# Nanobody design review: a DUF503 domain-containing protein

The target was a DUF503 domain-containing protein from Anaerolineaceae.

Target sequence: MVIGILTLHIEIPGCRSLKEKRSQIKPVLTRLHREFNLSTAELDLQDHRSQAVIGAALLTSDRNVAQASLMNVLTYFENHWPDLPVLQHQIELI

Starting nanobody, numbered sequentially along the chain: EVQLVESGGGVVQPGGSLRLSCAASGSSFKFLIAAWYRQAPGKQRELVALIVDDEVIHSADSVKGRFTISRVNAKDTVYLQMNSLRPEDTALYYCYMARISISGREEYWGQGTLVTVSS

Predicted complex (target, then binder):
Amino acid sequence: MVIGILTLHIEIPGCRSLKEKRSQIKPVLTRLHREFNLSTAELDLQDHRSQAVIGAALLTSDRNVAQASLMNVLTYFENHWPDLPVLQHQIELI
Amino acid sequence: EVQLVESGGGVVQPGGSLRLSCAASGSSFKFLIAAWYRQAPGKQRELVALIVDDEVIHSADSVKGRFTISRVNAKDTVYLQMNSLRPEDTALYYCYMARISISGREEYWGQGTLVTVSS
Repeated sequence: MVIGILTLHIEIPGCRSLKEKRSQIKPVLTRLHREFNLSTAELDLQDHRSQAVIGAALLTSDRNVAQASLMNVLTYFENHWPDLPVLQHQIELI
Repeated sequence: EVQLVESGGGVVQPGGSLRLSCAASGSSFKFLIAAWYRQAPGKQRELVALIVDDEVIHSADSVKGRFTISRVNAKDTVYLQMNSLRPEDTALYYCYMARISISGREEYWGQGTLVTVSS
């Protein structure tokens, strides 16, 4: 079994408070969770007002399936939230 | 320095119960990923249960319905409730925790706690 993790470091342009950031991020996490049936969470920069690190995690027996699935999540994110630029992404298999 | 300290292992009769706990010391940071692994003599280490954030996402088929992973975020502690124990559950049980930050992944393993199921 392999744990696959996609990490997205993103900007939220013009965001001025943590409350505003969370209202922007929560729908993203919920939609990715529903669309891909995987766990999502904010991983880092919880105290940063205009940036976030969010993640998606899945479990599978096939490393290639994990890699491909997480690349699909990245593509989906970029297509649906172009106003939230991806500064950096990383895919890790544990 | 972060250390994971497991406890709750021991010798128990078939059908008995044990509760394993794993506490992270030396850090006040929440760990996104927590899991229990086990390794029986002569076998490869296997994933028993996995929790990501507050969502249980996996229990091995061999323990499904009998073992439950849970966590208490305020204490940086993860638990494994083990019910209806069988001799084949005899193994060294390891706690695994990981956090992921902008700078990368930090992962930690406990030293293991022995569970022996025998009459």

All structures and shifts in binding described here were predicted by computation, and none was measured.

## E107H

The first change put histidine in place of the binder's Glu107, a CDR3 residue that only grazed target Ile94. The variant ranked worse than the starting design, which remained the baseline. The modelled arrangement was too uncertain to assign contacts to His107 or to explain the loss.

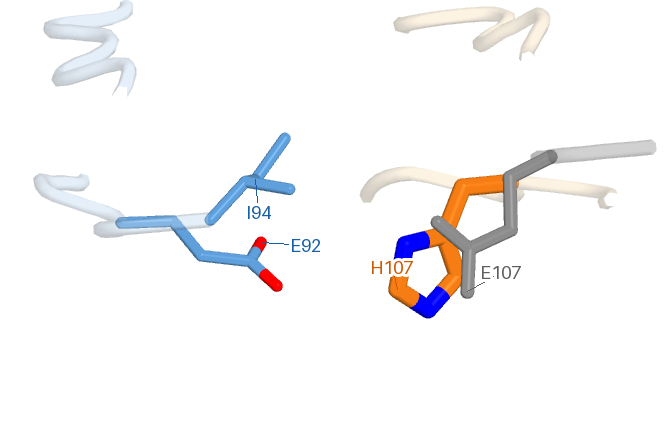
E107H near target Glu92 and Ile94, with the old side chain in gray, the new one in orange and target residues in blue. These views use one predicted model apiece and draw its polar contacts as dashes; only those that persist from model to model count as bonds in the text.

## R105A

Arg105 in CDR3 lay against target Glu92 and Ile94 and formed a salt bridge with the glutamate. With alanine there, predicted binding was stronger, and R105A entered the baseline.

Ala105 kept the Ile94 contact and made a backbone hydrogen bond to Glu92. Binder Ile102 gained target Thr7 and Gln88, and binder Ile33 reached target Ile3, while the loop let go of target Asp44. Removing the long side chain may have allowed CDR3 to settle in a way that outweighed the salt bridge.

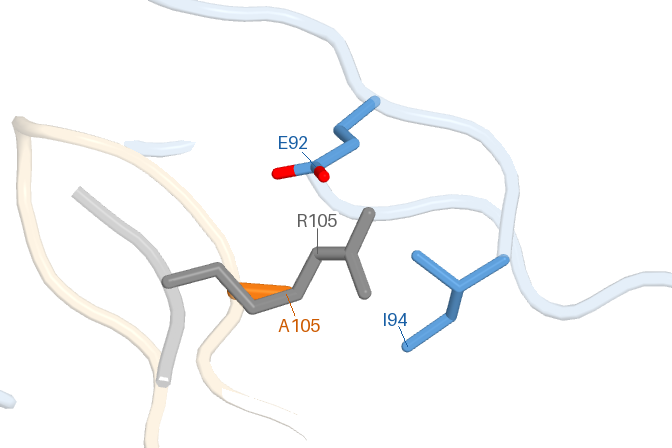
R105A beside target Glu92 and Ile94.

## D53F

Asp53 in CDR2, whose only partner was target Ala41, was replaced with phenylalanine. The change was predicted to be advantageous and was carried forward. The ring spread across target Ser39, Thr40, Ala41, Leu43, Gly55, Ala56 and Ala57. These strand residues are mostly small, and they probably left a shallow surface that a flat ring could cover much better than a short carboxylate side chain.

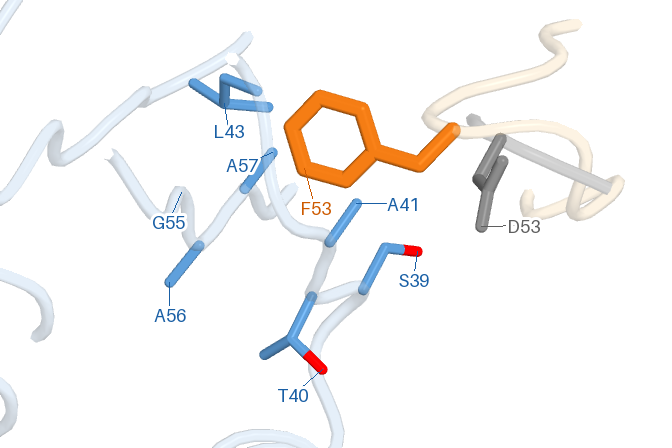
D53F with target Ser39 to Ala41, Leu43 and Gly55 to Ala57.

## G104Q

Glutamine replaced Gly104, a CDR3 residue in faint contact with target Gln90 and Glu92. Predicted binding was weaker than for the D53F/R105A baseline. Gln104 engaged those residues no more closely, and binder Val52 lost its contact with target Ser39. The loop may have depended on the backbone freedom of glycine.

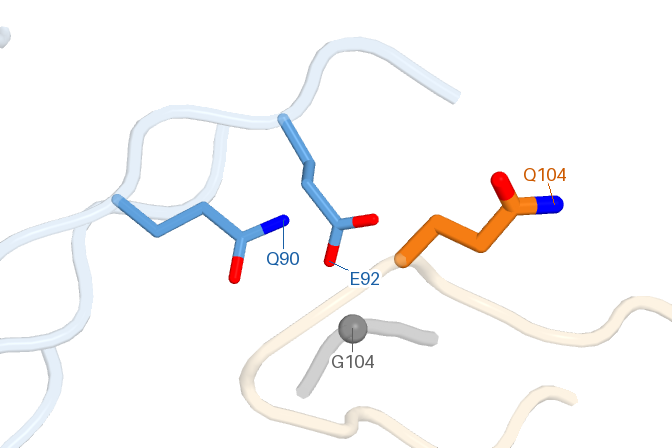
G104Q near target Gln90 and Glu92.

## I57T/G104L

This variant changed Ile57 in CDR2, which brushed target Ser39 and Leu59, along with Gly104 beside target Gln90 and Glu92. It ranked far worse than the baseline. Thr57 only skimmed Ser39, and Leu104 found no stable partner. Binder Val52 and Ala105 also came away from target Ser39 and Ile94, respectively. Both loops seemed disturbed, though this variant alone could not apportion the loss.

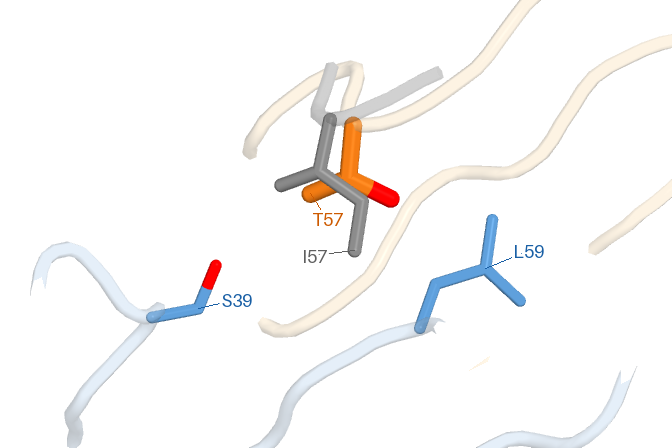
I57T beside target Ser39 and Leu59.

## F53L

The binder's Phe53, which covered the target patch around Ala41 and Gly55, was changed to leucine. This was expected to reduce affinity greatly. Leu53 retained only Ala41, and a new contact between binder Ile100 and target Leu43 did not compensate. Hydrophobicity alone was apparently insufficient, perhaps because a branched side chain could not lie across the strands as the ring had.

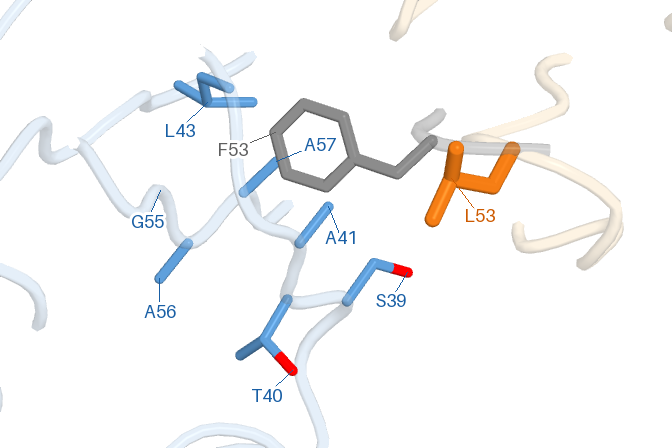
F53L over the target patch that includes Ser39, Ala41, Leu43 and Ala57.

## I57W/G104R

Tryptophan replaced binder Ile57, loosely associated with target Ser39 and Leu59, and arginine replaced binder Gly104, near target Gln90 and Glu92. The pair was predicted to be severely damaging.

Trp57 rested on target Leu38 and Ser39, and binder Val52 gained a backbone hydrogen bond to Ser39. Arg104 hardly reached Glu92 and formed no salt bridge. These contacts did not account for the result; a cost from losing the glycine was one possibility.

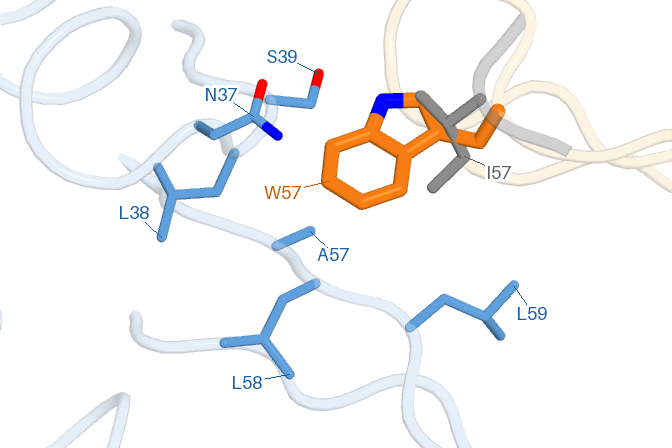
I57W with target Asn37 to Ser39 and Ala57 to Leu59.

## S103Y

Ser103 in CDR3, in marginal contact with target Gln90, became tyrosine. The change was predicted to be tolerated, with no clear gain, and was not kept. Tyr103 made the same slight contact, suggesting that the extra bulk stayed largely outside the interface.

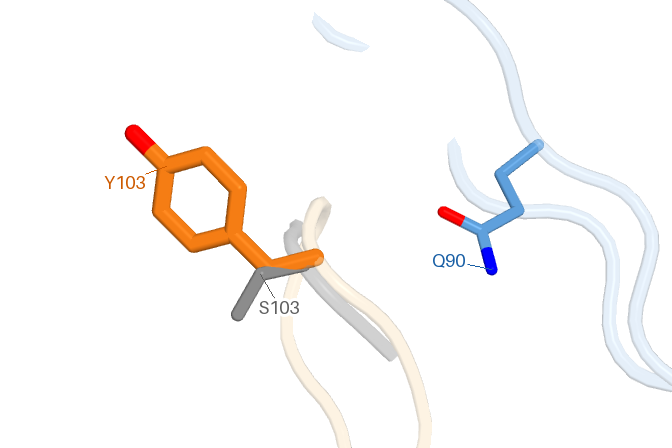
S103Y next to target Gln90.

## L32V/A98M

Leu32 in CDR1, which rested on target Leu43, was shortened to valine, while Ala98 in CDR3, just within reach of target Ile94, was lengthened to methionine. Together they ranked worse than the baseline.

Val32 nearly lost Leu43, whereas Met98 met target Ile5 and Ile94. Binder Tyr96, Ile100 and Ile102 picked up contacts with target Ile94, Leu43 and Asp44, respectively. However, the links to target Ile3, Gln88 and Glu92 that had arrived with R105A disappeared. The trade was apparently a poor one, but neither change was tested alone.

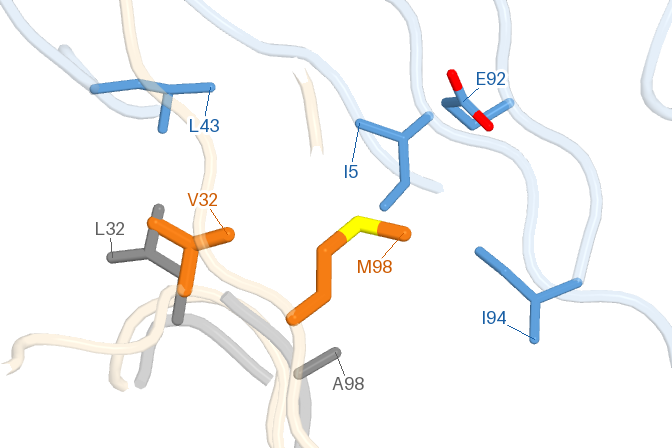
L32V/A98M with target Ile5, Leu43, Glu92 and Ile94.

## L32Y/G104A

Here binder Leu32, the partner of target Leu43, became tyrosine, and binder Gly104, beside target Gln90 and Glu92, became alanine. The combination was expected to reduce affinity.

Tyr32 stayed against Leu43 and hydrogen-bonded to its backbone, binder Ser103 gained a backbone hydrogen bond to Gln90, and Ala104 merely grazed Glu92. The added bonds left the decline unexplained. Even a methyl group at 104 may have been costly, although the tyrosine could also have contributed.

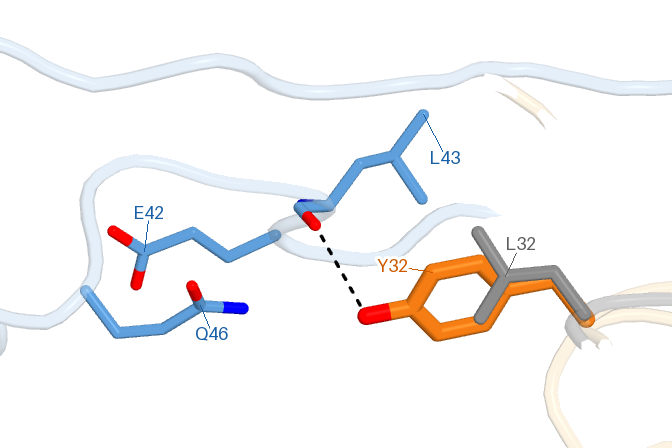
L32Y near target Glu42, Leu43 and Gln46.

## F53Q

Glutamine was substituted for binder Phe53, whose ring spanned the target strands carrying Ala41 and Ala57. Predicted binding weakened. Gln53 made only glancing contact with target Thr40 and Ala41, so a flexible amide seemed unable to reproduce the ring's coverage.

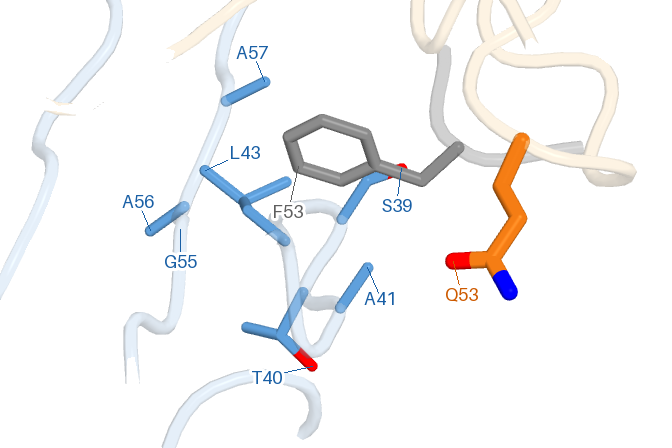
F53Q with the target strands around Thr40, Ala41 and Ala56.

## F53Y

This change added a hydroxyl to the ring of binder Phe53 on the same patch of small target residues. The variant ranked worse. Tyr53 preserved contact with target Ser39, Thr40, Ala41, Leu43, Gly55 and Ala57, but lost Ala56 and made no hydrogen bond to the target. The hydroxyl may have nudged the ring or been partly buried without a partner.

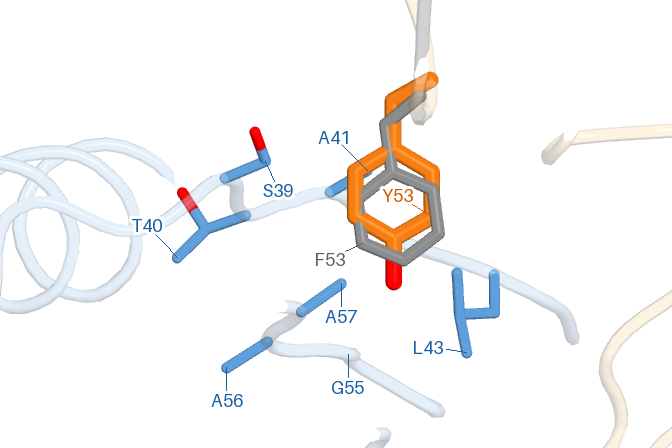
F53Y against target residues including Ser39, Ala41, Gly55 and Ala56.

## F53E

Glutamate then took the place of binder Phe53 over the target surface around Ala41 and Gly55. It was predicted to be damaging, and phenylalanine stayed. Glu53 scarcely met Ala41, although binder Ile100 gained target Leu43. Lost ring packing was again the likely cause. The contacts did not show why glutamate and glutamine fared less badly than leucine.

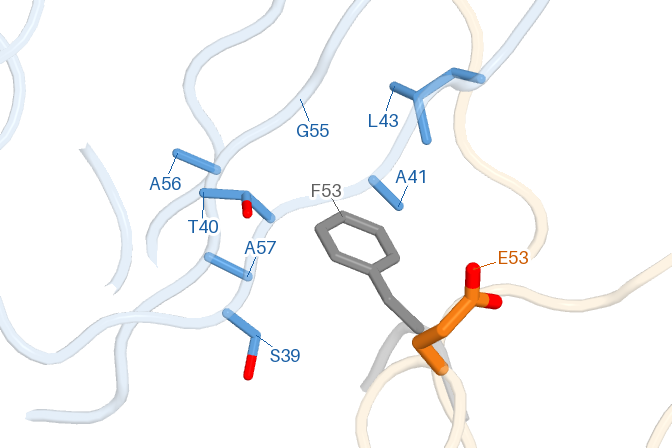
F53E with target residues including Ala41, Leu43 and Gly55.

## G104L

Leucine was introduced on its own at binder Gly104, which lightly touched target Gln90 and Glu92. Predicted binding was far weaker. Leu104 kept the same faint contacts, so they offered no explanation. Glycine can adopt backbone angles that strain other residues, and a need for such a shape would fit every replacement tried here. G104L could therefore have sufficed for the large loss with I57T/G104L.

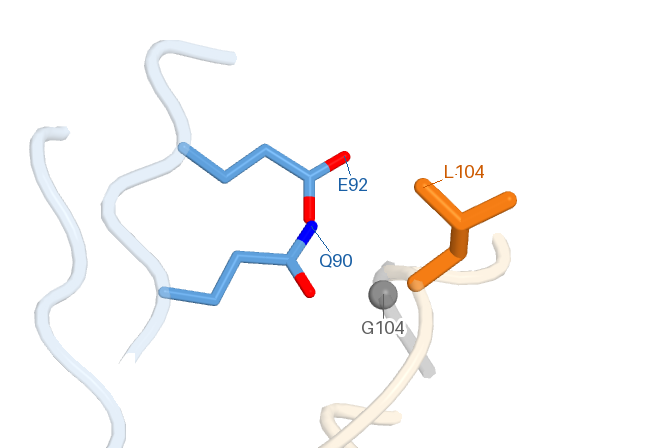
G104L beside target Gln90 and Glu92.

## H58Y/I102F

His58 in CDR2, lying against target Leu59, became tyrosine, and Ile102 in CDR3, lying against target His9 and Gln88, became phenylalanine. The pair was expected to enhance affinity, and both joined D53F/R105A in the baseline.

Tyr58 held Leu59 and added target Met1. Phe102 covered target Thr7, His9, Val53, Gln88, His89 and Gln90, and binder Ser101 gained a backbone hydrogen bond to Gln90. In exchange, binder Val52 left target Ser39, and binder Ala105 lost its links to target Glu92 and Ile94. Broader aromatic packing probably outweighed those losses, though the share of each change remained unknown.

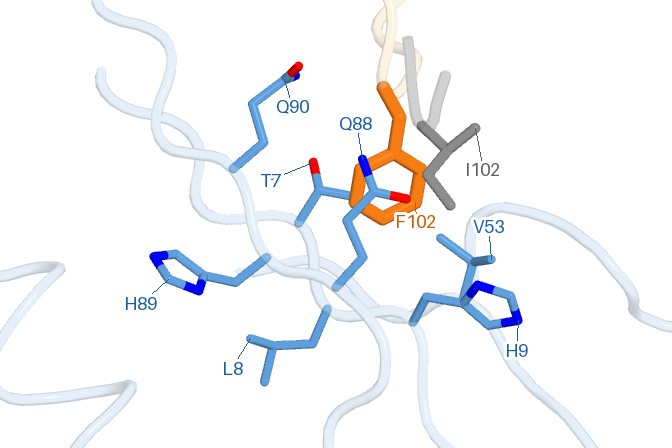
I102F with target Thr7 to His9, Val53 and Gln88 to Gln90.

## I100V

Ile100 in CDR3, which sat on target Ile5, was trimmed to valine. The variant ranked about level with the new baseline and was not adopted. Val100 kept Ile5 and also met target Glu92, suggesting that either branched hydrophobic side chain could serve.

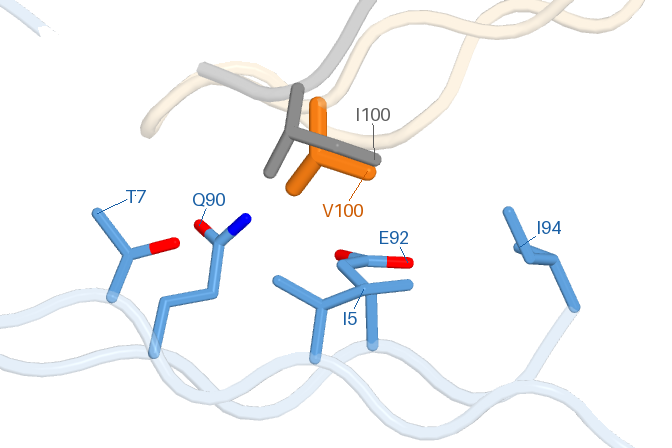
I100V among target Ile5, Thr7, Gln90, Glu92 and Ile94.

## Y96M

Methionine replaced Tyr96, a CDR3 residue at the fringe of target Ile94. Predicted binding was essentially unchanged, and tyrosine was retained. Met96 brushed target Ile3 and Ile94. Binder Ala105 settled against target Glu92 and Ile94, while binder Glu55 lost a hydrogen bond to target His33. These shifts may have roughly cancelled.

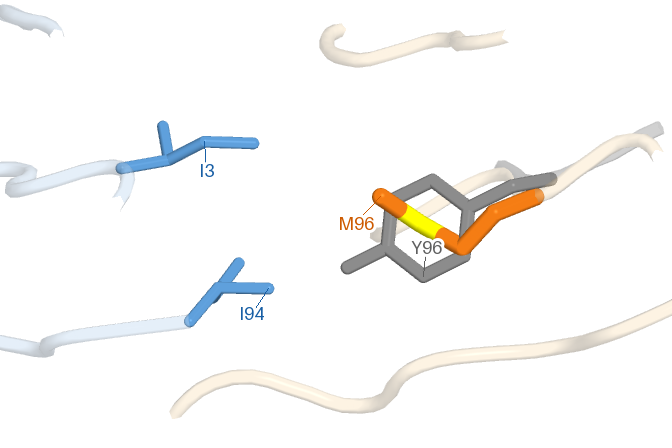
Y96M near target Ile3 and Ile94.

## R99H/F102V

Two CDR3 residues changed together: Arg99, which had no lasting contact with the target, and Phe102, which stretched from target Thr7 and His9 to Gln90. The variant ranked worse, leaving the baseline in place.

His99 likewise found no partner. Val102 kept target Thr7, His9 and Val53 but lost Gln88, His89 and Gln90. Binder Ser101 lost its backbone hydrogen bond to Gln90, although binder Ala105 recovered its links to target Glu92 and Ile94. Valine's shorter reach was a plausible cause, but an effect of R99H on the loop could not be excluded.

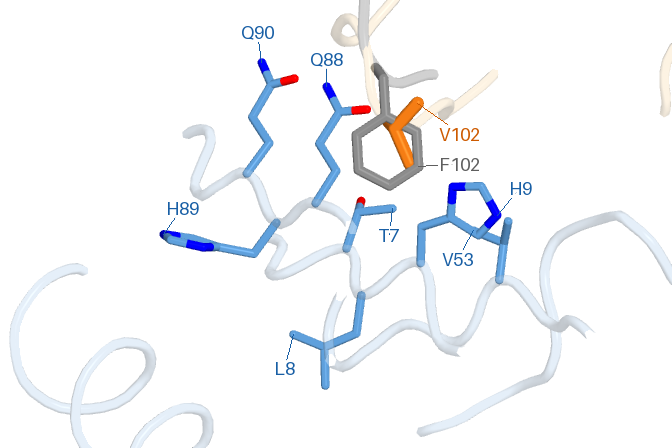
F102V with target Thr7 to His9, Val53 and Gln88 to Gln90.

## D53F/H58Y/I102F/R105A

The best design overall carried these four changes and ranked far better than the starting nanobody, with a confidently predicted interface.

Final sequence: EVQLVESGGGVVQPGGSLRLSCAASGSSFKFLIAAWYRQAPGKQRELVALIVFDEVIYSADSVKGRFTISRVNAKDTVYLQMNSLRPEDTALYYCYMARISFSGAEEYWGQGTLVTVSS

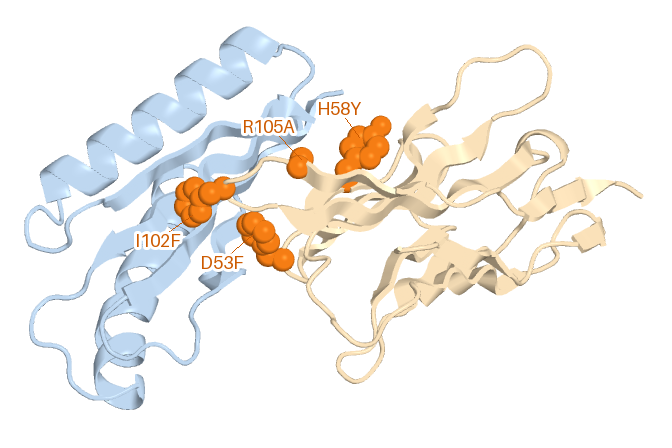
The final complex, with the target in pale blue, the binder in pale orange and side chains that differ from the start as orange spheres.

## What the predictions favored

The predictions favored aromatic rings spread over the target's strands. The clearest preference was for phenylalanine at binder position 53, on the patch around target Ala41 and Gly55. Phenylalanine at 102, over target His9 and Gln88 to Gln90, was favored jointly with tyrosine at 58, against target Met1 and Leu59.

Aliphatic residues supported these rings in the final model: binder Leu32 on target Leu43, Ile33 and Ile100 on target Ile5, and Leu47 and Leu50 on target Leu59, with Leu50 also reaching target Ile3. Binder Glu55 hydrogen-bonded to target His33 and Ser39, binder Ser101 made a backbone hydrogen bond to target Gln90, and binder Glu107 lay against target Ile94.

Within CDR3, the predictions favored glycine at 104 and alanine over arginine at 105, even at the cost of a salt bridge. Y96M, I100V and S103Y were tolerated without benefit. The predictions argued against replacing Phe53, even with tyrosine, against adding a side chain at 104, and against E107H. Changes at binder positions 32, 57, 98 and 99, and valine at 102, lost ground in pairs and were never tried alone, so the case for avoiding each was less certain.